# Tuning a minibinder against a Ner DNA-binding domain

The binder covers a patch of helices and loops where arginines and lysines lie beside an exposed tyrosine and a stretch of mostly small, uncharged residues. This surface belongs to a Ner winged helix-turn-helix DNA-binding domain-containing protein from Gammaproteobacteria.

Target sequence: MKSDWHPADIVAAVRKTGISLSELSRRSGLSSATLQNAIHRRYPKGQRLIAEHIGVHPSEIWPSRYEGKIQK

Starting binder, 75 residues: SRLRRILKSLSPSELEKLAKIVVEEFPEEAKSNGPFQDVLNEIANPESDEDLRDTIETAASFVGDEAIEELIKLL

The two are predicted to dock like this:
């Protein structure tokens, strides 16, 4: 059974690409804290931005938010 | 959550009307909270109705579910 990534693992995955989550947020045209909030909330744009930067689908990071969806 | 179920039950036209109301109703909160302003900007230009329902629920986490539920009564 897959679990959501721990917030620390998400932050670390972003930092391994060479920038902080705050910097990714700013580069995306958002406030520096916006993507940090997306870690804990159903914010699809923020979740897609994080996942896209890491190179995975958002459902790999937050299976609980996509689990049970039959959606196309 | 109760709000999530209500948002899923809204028709596309009701959802679009709600989005316009939500964007305009919290100017002081948006002014003082950059992440909240960013969420409102996404509500103003969503990628899909499913994203919009989720993003409005996220807006509710900043101002309280009841504040959004009151706006739904205007539909």
């Amino acid at each position: 059974m897959k679990s959501d990534w721990h917030p620390a693992d998400i932050v670390a995955a972003v930092r391994k690409t060479g920038i902080s989550l705050s910097e990714l947020s700013r580069r995306s045209g958002l406030s520096s804290a916006t993507l940090q909030n997306a870690i804990h909330r159903r914010y699809p744009k923020g979740q897609r931005l994080i996942a896209e930067h890491i190179g995975v689908h958002p459902s790999e990071i937050w299976p609980s938010r996509y689990e049970g969806k039959i959606q196309k | 959550s109760r709000l999530r179920r209500i948002l899923k039950s809204l028709s596309p036209s009701e959802l679009e009307k709600l989005a316009k109301i939500v964007v305009e109703e919290f100017p002081e909160e948006a002014k003082s909270n950059g992440p909240f302003q960013d969420v409102l900007n996404e509500i103003a230009n969503p990628e899909s109705d499913e994203d919009l329902r989720d993003t409005i629920e996220t807006a509710a986490s900043f101002v309280g579910d009841e504040a959004i539920e009151e706006l739904i009564k205007l539909l």

All structures and changes in binding here come from computation, not experiment. Every replacement is in the binder, and each mutant is built on and compared with the running best, initially the starting design.

## 1. R4->E and D38->E

Binder R4, in helix 1, lies against the like-charged target R42. Binder D38, in helix 3, touches target L30 and hydrogen-bonds to target T34 and the S31 backbone. When both replacements are modeled, the complex is greatly destabilized. No reliable binding arrangement emerges, and this mutant cannot separate the two effects.

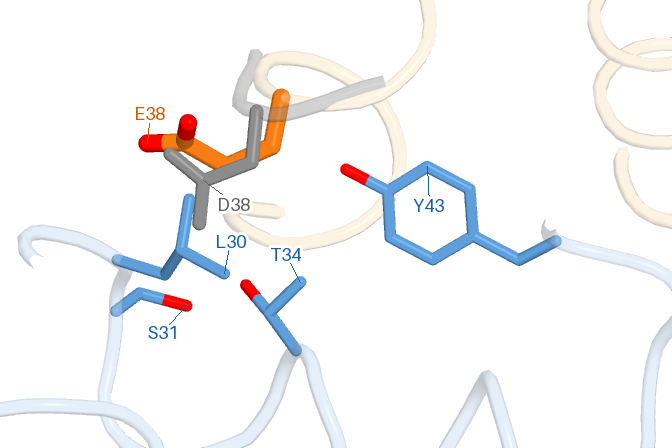
D38->E near target L30, S31, T34 and Y43, with the old side chain gray, the new one orange and target residues blue. Dashes in these pictures mark polar contacts in a single prediction; only those that persist from model to model count as bonds in the text.

## 2. R4->Q and T58->E

Binder R4 neighbors target R42, while T58, in binder helix 4, rests on target R41 and hydrogen-bonds to the R42 backbone. Should this pair be adopted, the target is expected to be held far more weakly. The binder's placement becomes uncertain, leaving no contacts to explain why.

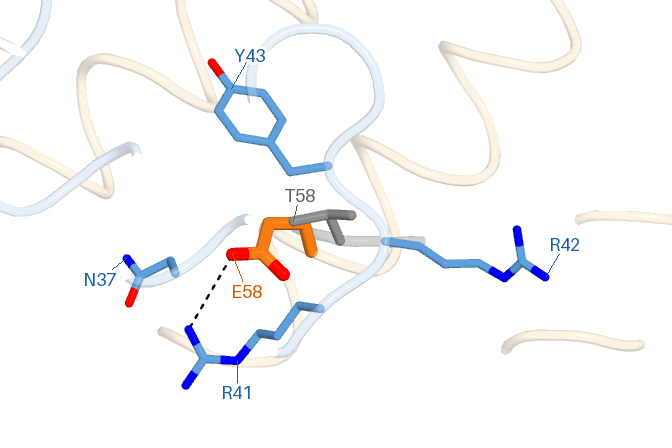
T58->E with target N37, R41, R42 and Y43.

## 3. E50->W

Binder E50, in helix 4, only grazes target K69. The predicted consequence of E50->W is that binding worsens. The tryptophan settles against target K45, but binder E47 loses its salt bridge to target R48, and some packing on target Y43 and P44 disappears. The bulky ring may disturb more than its new contacts repay.

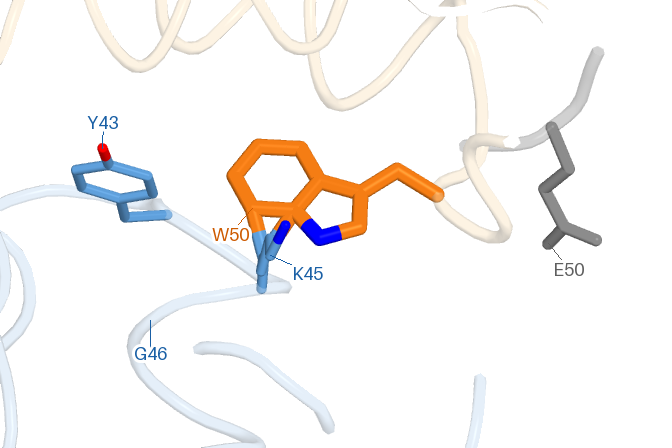
E50->W with target Y43, K45 and G46, the old binder overlaid on the new pose.

## 4. D38->L

Binder D38 hydrogen-bonds to target S31 and T34. Relative to the running best, D38->L seems in the model to strongly disfavor complex formation. No convincing docking is found. Leucine is similar in size but its side chain cannot accept hydrogen bonds, which probably matters here.

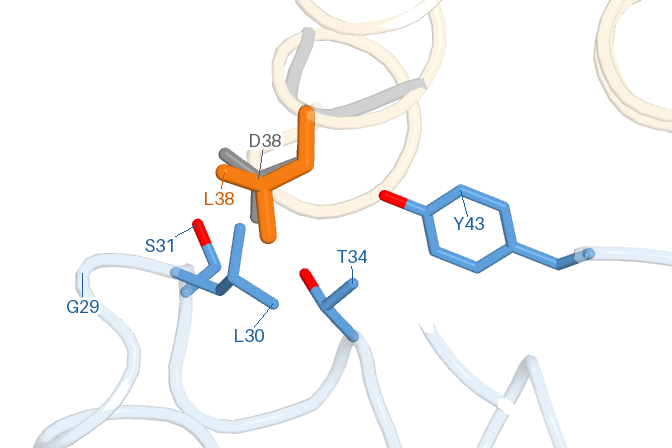
D38->L overlaid on the earlier pose, near target L30, S31, T34 and Y43.

## 5. D38->R

The same binder aspartate also fits against target L30. The computed outcome for D38->R is a large loss. The binder cannot be placed reliably, and a long, positive side chain is presumably a poor substitute for a short hydrogen-bond acceptor.

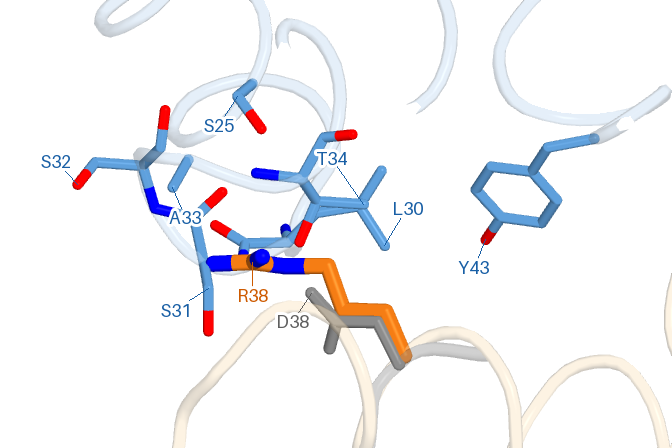
D38->R overlaid on the earlier pose, near target L30, S31, S32, A33 and T34.

## 6. V39->I

Binder V39, in helix 3, leans on target Y43. The V39->I mutant is predicted to bind more strongly than the running best. Isoleucine keeps the tyrosine contact, while binder F62 gains a contact with target N37 and binder T55 loses one with Y43. The extra carbon may fill the space beside the ring better. I39 is carried forward.

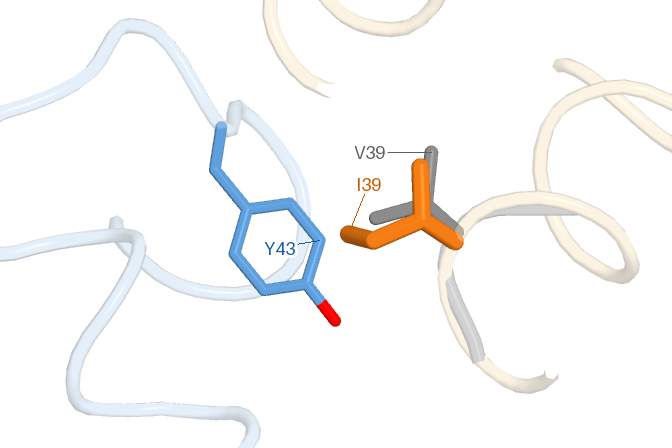
V39->I beside target Y43.

## 7. D51->E

Binder D51, in helix 4, touches target P44 and forms salt bridges with target R48 and R65. When D51->E is modeled, the complex is about as stable as before. Glutamate loses R65 but keeps P44 and R48, which suggests that either acid can do the essential work. The running best keeps D51.

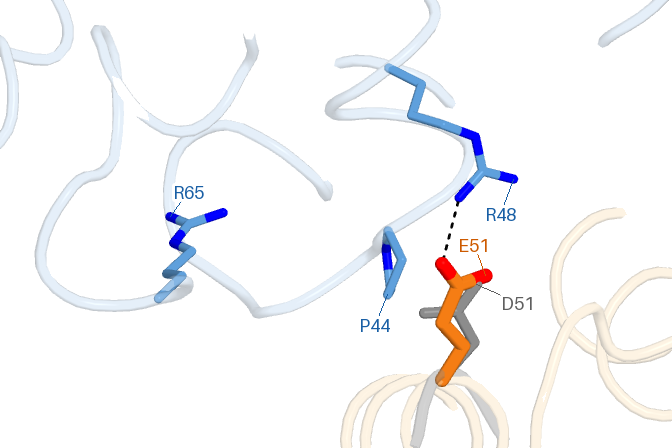
D51->E with target P44, R48 and R65.

## 8. R4->E

Binder R4 puts a positive charge right beside target R42. Should R4->E be adopted alone, the prediction is that the target will be held more weakly. The glutamate does form a salt bridge with R42, so the contacts do not explain this result.

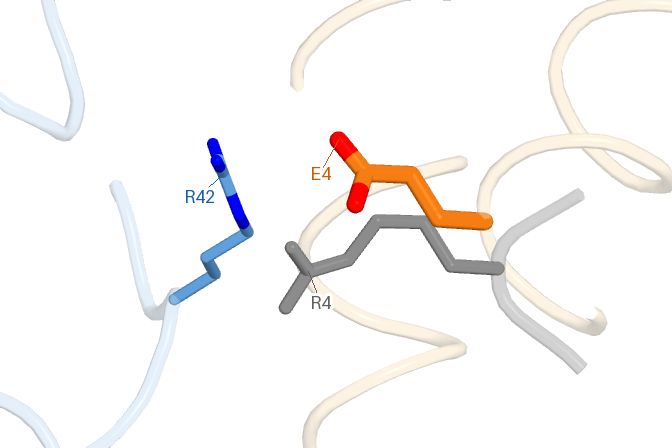
R4->E beside target R42.

## 9. T58->Q

Binder T58 contacts target R41 and the R42 backbone. As for the consequences of T58->Q, modeled binding worsens sharply. Glutamine merely brushes target N37, R41, R42 and Y43, the backbone hydrogen bond is gone, and binder R4 and F62 lose packing too. A longer polar side chain apparently sits poorly here.

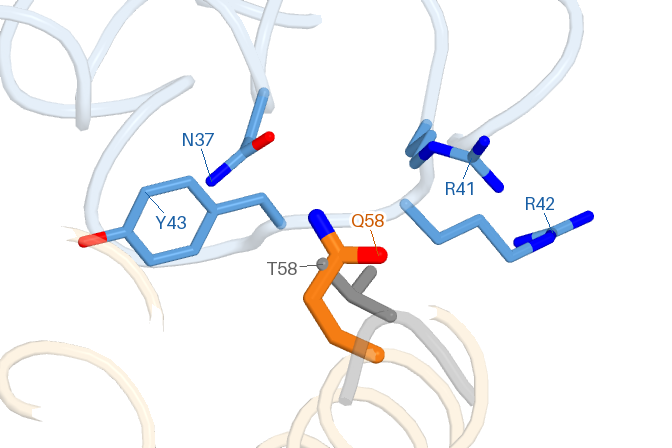
T58->Q with target N37, R41, R42 and Y43.

## 10. R4->K and E42->Q

Binder R4 touches target R42, and E42, in binder helix 3, lies against target K45. Relative to the running best, this pair is predicted to strongly disfavor complex formation. The binder shifts, neither new residue keeps a consistent contact, and contacts with target S31, P44 and K69 are lost. Removing an acid beside a lysine may contribute, but neither replacement is tested alone.

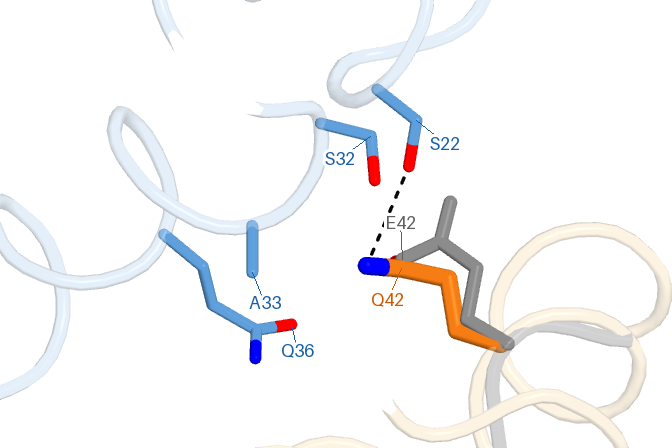
E42->Q with target S22, S32, A33 and Q36, the old binder overlaid on the new pose.

## 11. E47->Y

E47, in a binder loop, forms a salt bridge with target R48. The predicted outcome for E47->Y, against the running best, is a heavy loss. No dependable complex emerges. Tyrosine cannot supply the negative charge, which this basic part of the target likely rewards.

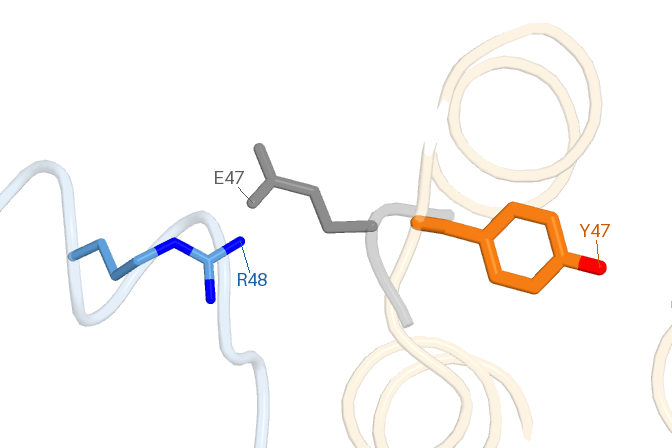
E47->Y overlaid on the earlier pose, beside target R48.

## 12. D51->G

Binder D51 rests on target P44 and pairs with target R48 and R65. The D51->G mutant is computed to bind far less strongly than the running best. Its position on the target is unresolved. Glycine removes both charge and packing and may loosen helix 4, whereas the tolerated glutamate preserves both and suits a helix.

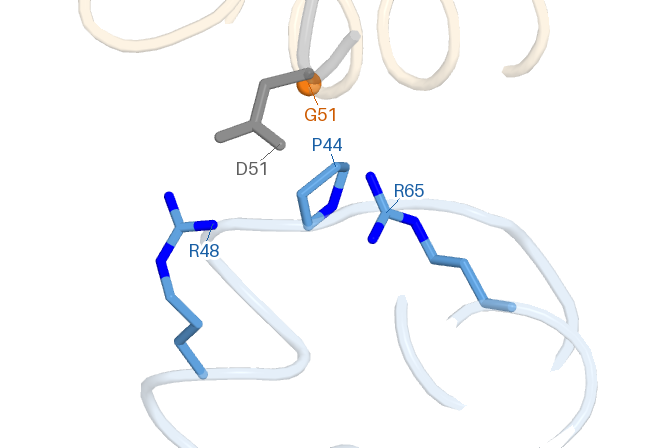
D51->G overlaid on the earlier pose, with target P44, R48 and R65.

## 13. T58->E and F62->N

In binder helix 4, T58 meets target R41 and R42, and F62 touches target N37. When these replacements are modeled together, the complex is severely destabilized. There is no trustworthy structure to inspect. The result fits a dislike of long polar residues at binder position 58, though losing the phenylalanine could also matter.

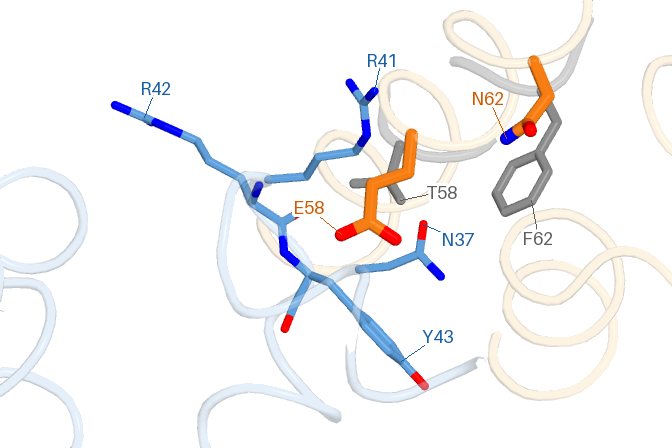
T58->E and F62->N overlaid on the earlier pose, with target N37, R41, R42 and Y43.

## 14. D38->E

In the running best, binder D38 sits against target L30 and T34 and hydrogen-bonds to S31 and T34. Should D38->E be adopted alone, the target is expected to be held much more weakly. Glutamate keeps the hydrogen bonds but shifts its packing from T34 to S31, and binder E50 loses a salt bridge to target K69. These changes hardly explain so large a drop. Together with the leucine and arginine mutants, it suggests that the site needs aspartate's short reach as well as its chemistry.

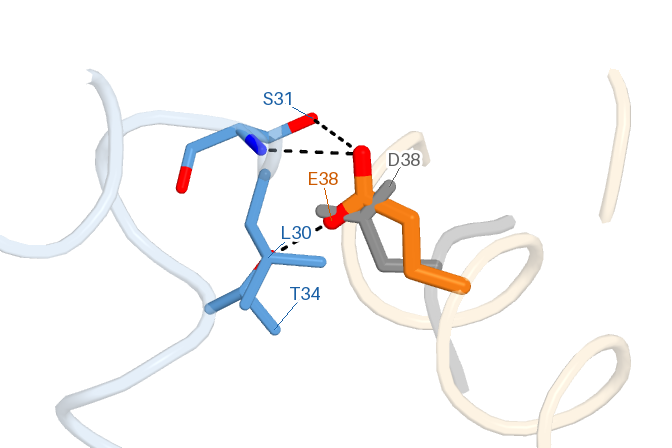
D38->E with target L30, S31 and T34.

## 15. I39->V and F62->L

Binder I39 contacts target Y43, and binder F62 contacts target N37. The computed consequence of this pair is that binding worsens. Valine still reaches Y43, while leucine only skims target N37 and R41. Undoing mutant 6 could account for the loss, so the leucine's share is unclear.

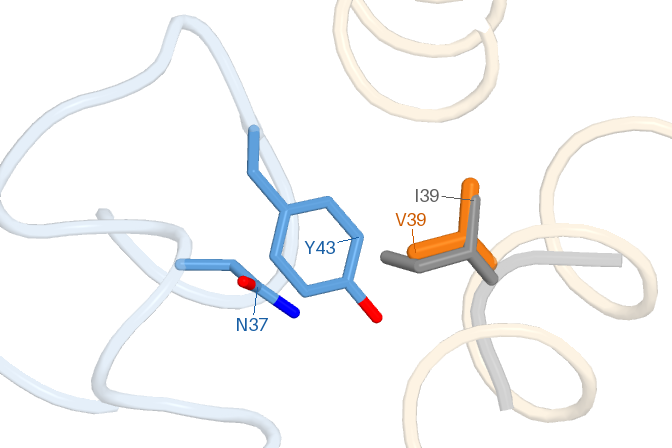
I39->V with target N37 and Y43.

## 16. P35->E

Binder P35, in helix 3, nestles against target S31, A33 and T34. Relative to the running best, P35->E seems in the model to favor complex formation. Glutamate keeps the A33 contact and hydrogen-bonds to target N37, which binder F62 no longer touches. That bond, impossible for a proline side chain, plausibly explains the gain. E35 is carried forward.

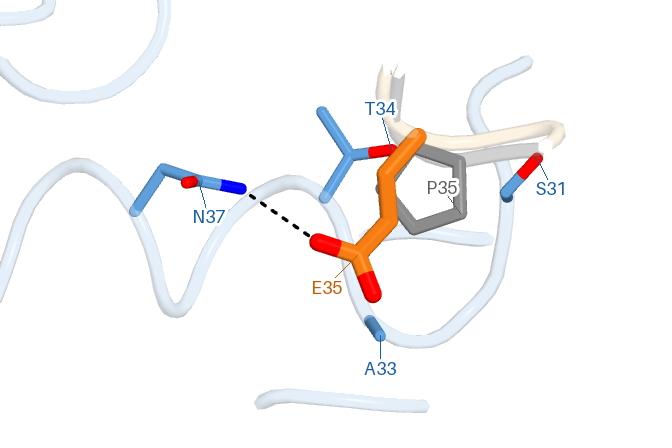
P35->E with target S31, A33, T34 and N37.

## 17. P27->G and T58->L

Binder P27, in helix 2, has no lasting contact with the target, while binder T58 touches target R41 and hydrogen-bonds to the R42 backbone. The predicted outcome for this pair is a gain. Leucine gives up the hydrogen bond but fits against target N37, R41 and Y43, and binder E42 now touches and hydrogen-bonds to Y43. Nonpolar packing is a plausible cause, though an indirect effect of binder G27, which stays off the target, cannot be excluded. Both replacements are kept.

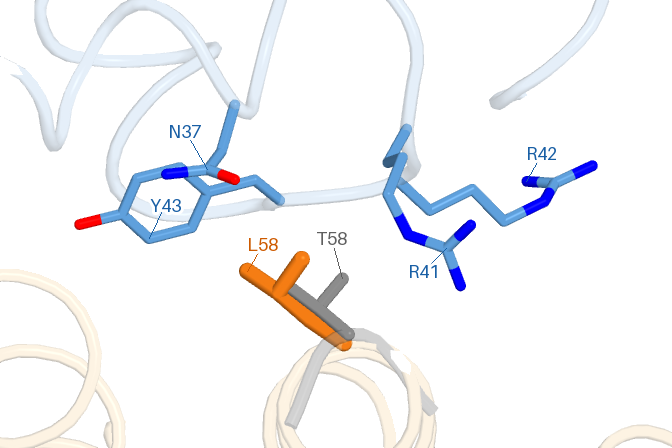
T58->L with target N37, R41, R42 and Y43.

## What this target wants from a binder

The best design overall is mutant 17, which carries P27->G, P35->E, V39->I and T58->L. It is predicted to bind far better than the start, and its interface is modeled with confidence.

Final sequence: SRLRRILKSLSPSELEKLAKIVVEEFGEEAKSNGEFQDILNEIANPESDEDLRDTIELAASFVGDEAIEELIKLL

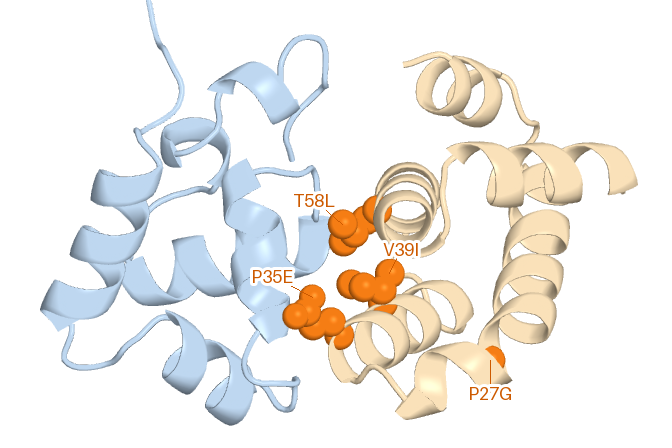
The final complex, with the target pale blue, the binder pale orange and side chains that differ from the start as orange spheres.

Binder helices 3 and 4 carry most of the interface. On helix 3, the predictions favor aspartate at 38 against target S31 and T34, glutamate at 35 reaching target N37, and isoleucine at 39 on target Y43. On helix 4, they favor either acid at 51 facing target R48 and, with G27 alongside, leucine at 58. They also support keeping binder E47, although its salt bridge is absent from the final model, and more tentatively binder E42.

The predictions argue against lengthening binder D38 or removing its charge, stripping the acid from 47 or 51, and placing tryptophan at 50 or a long polar residue at 58. They also prefer arginine to glutamate at binder position 4, so an added salt bridge is not reason enough for a replacement, even on this basic surface.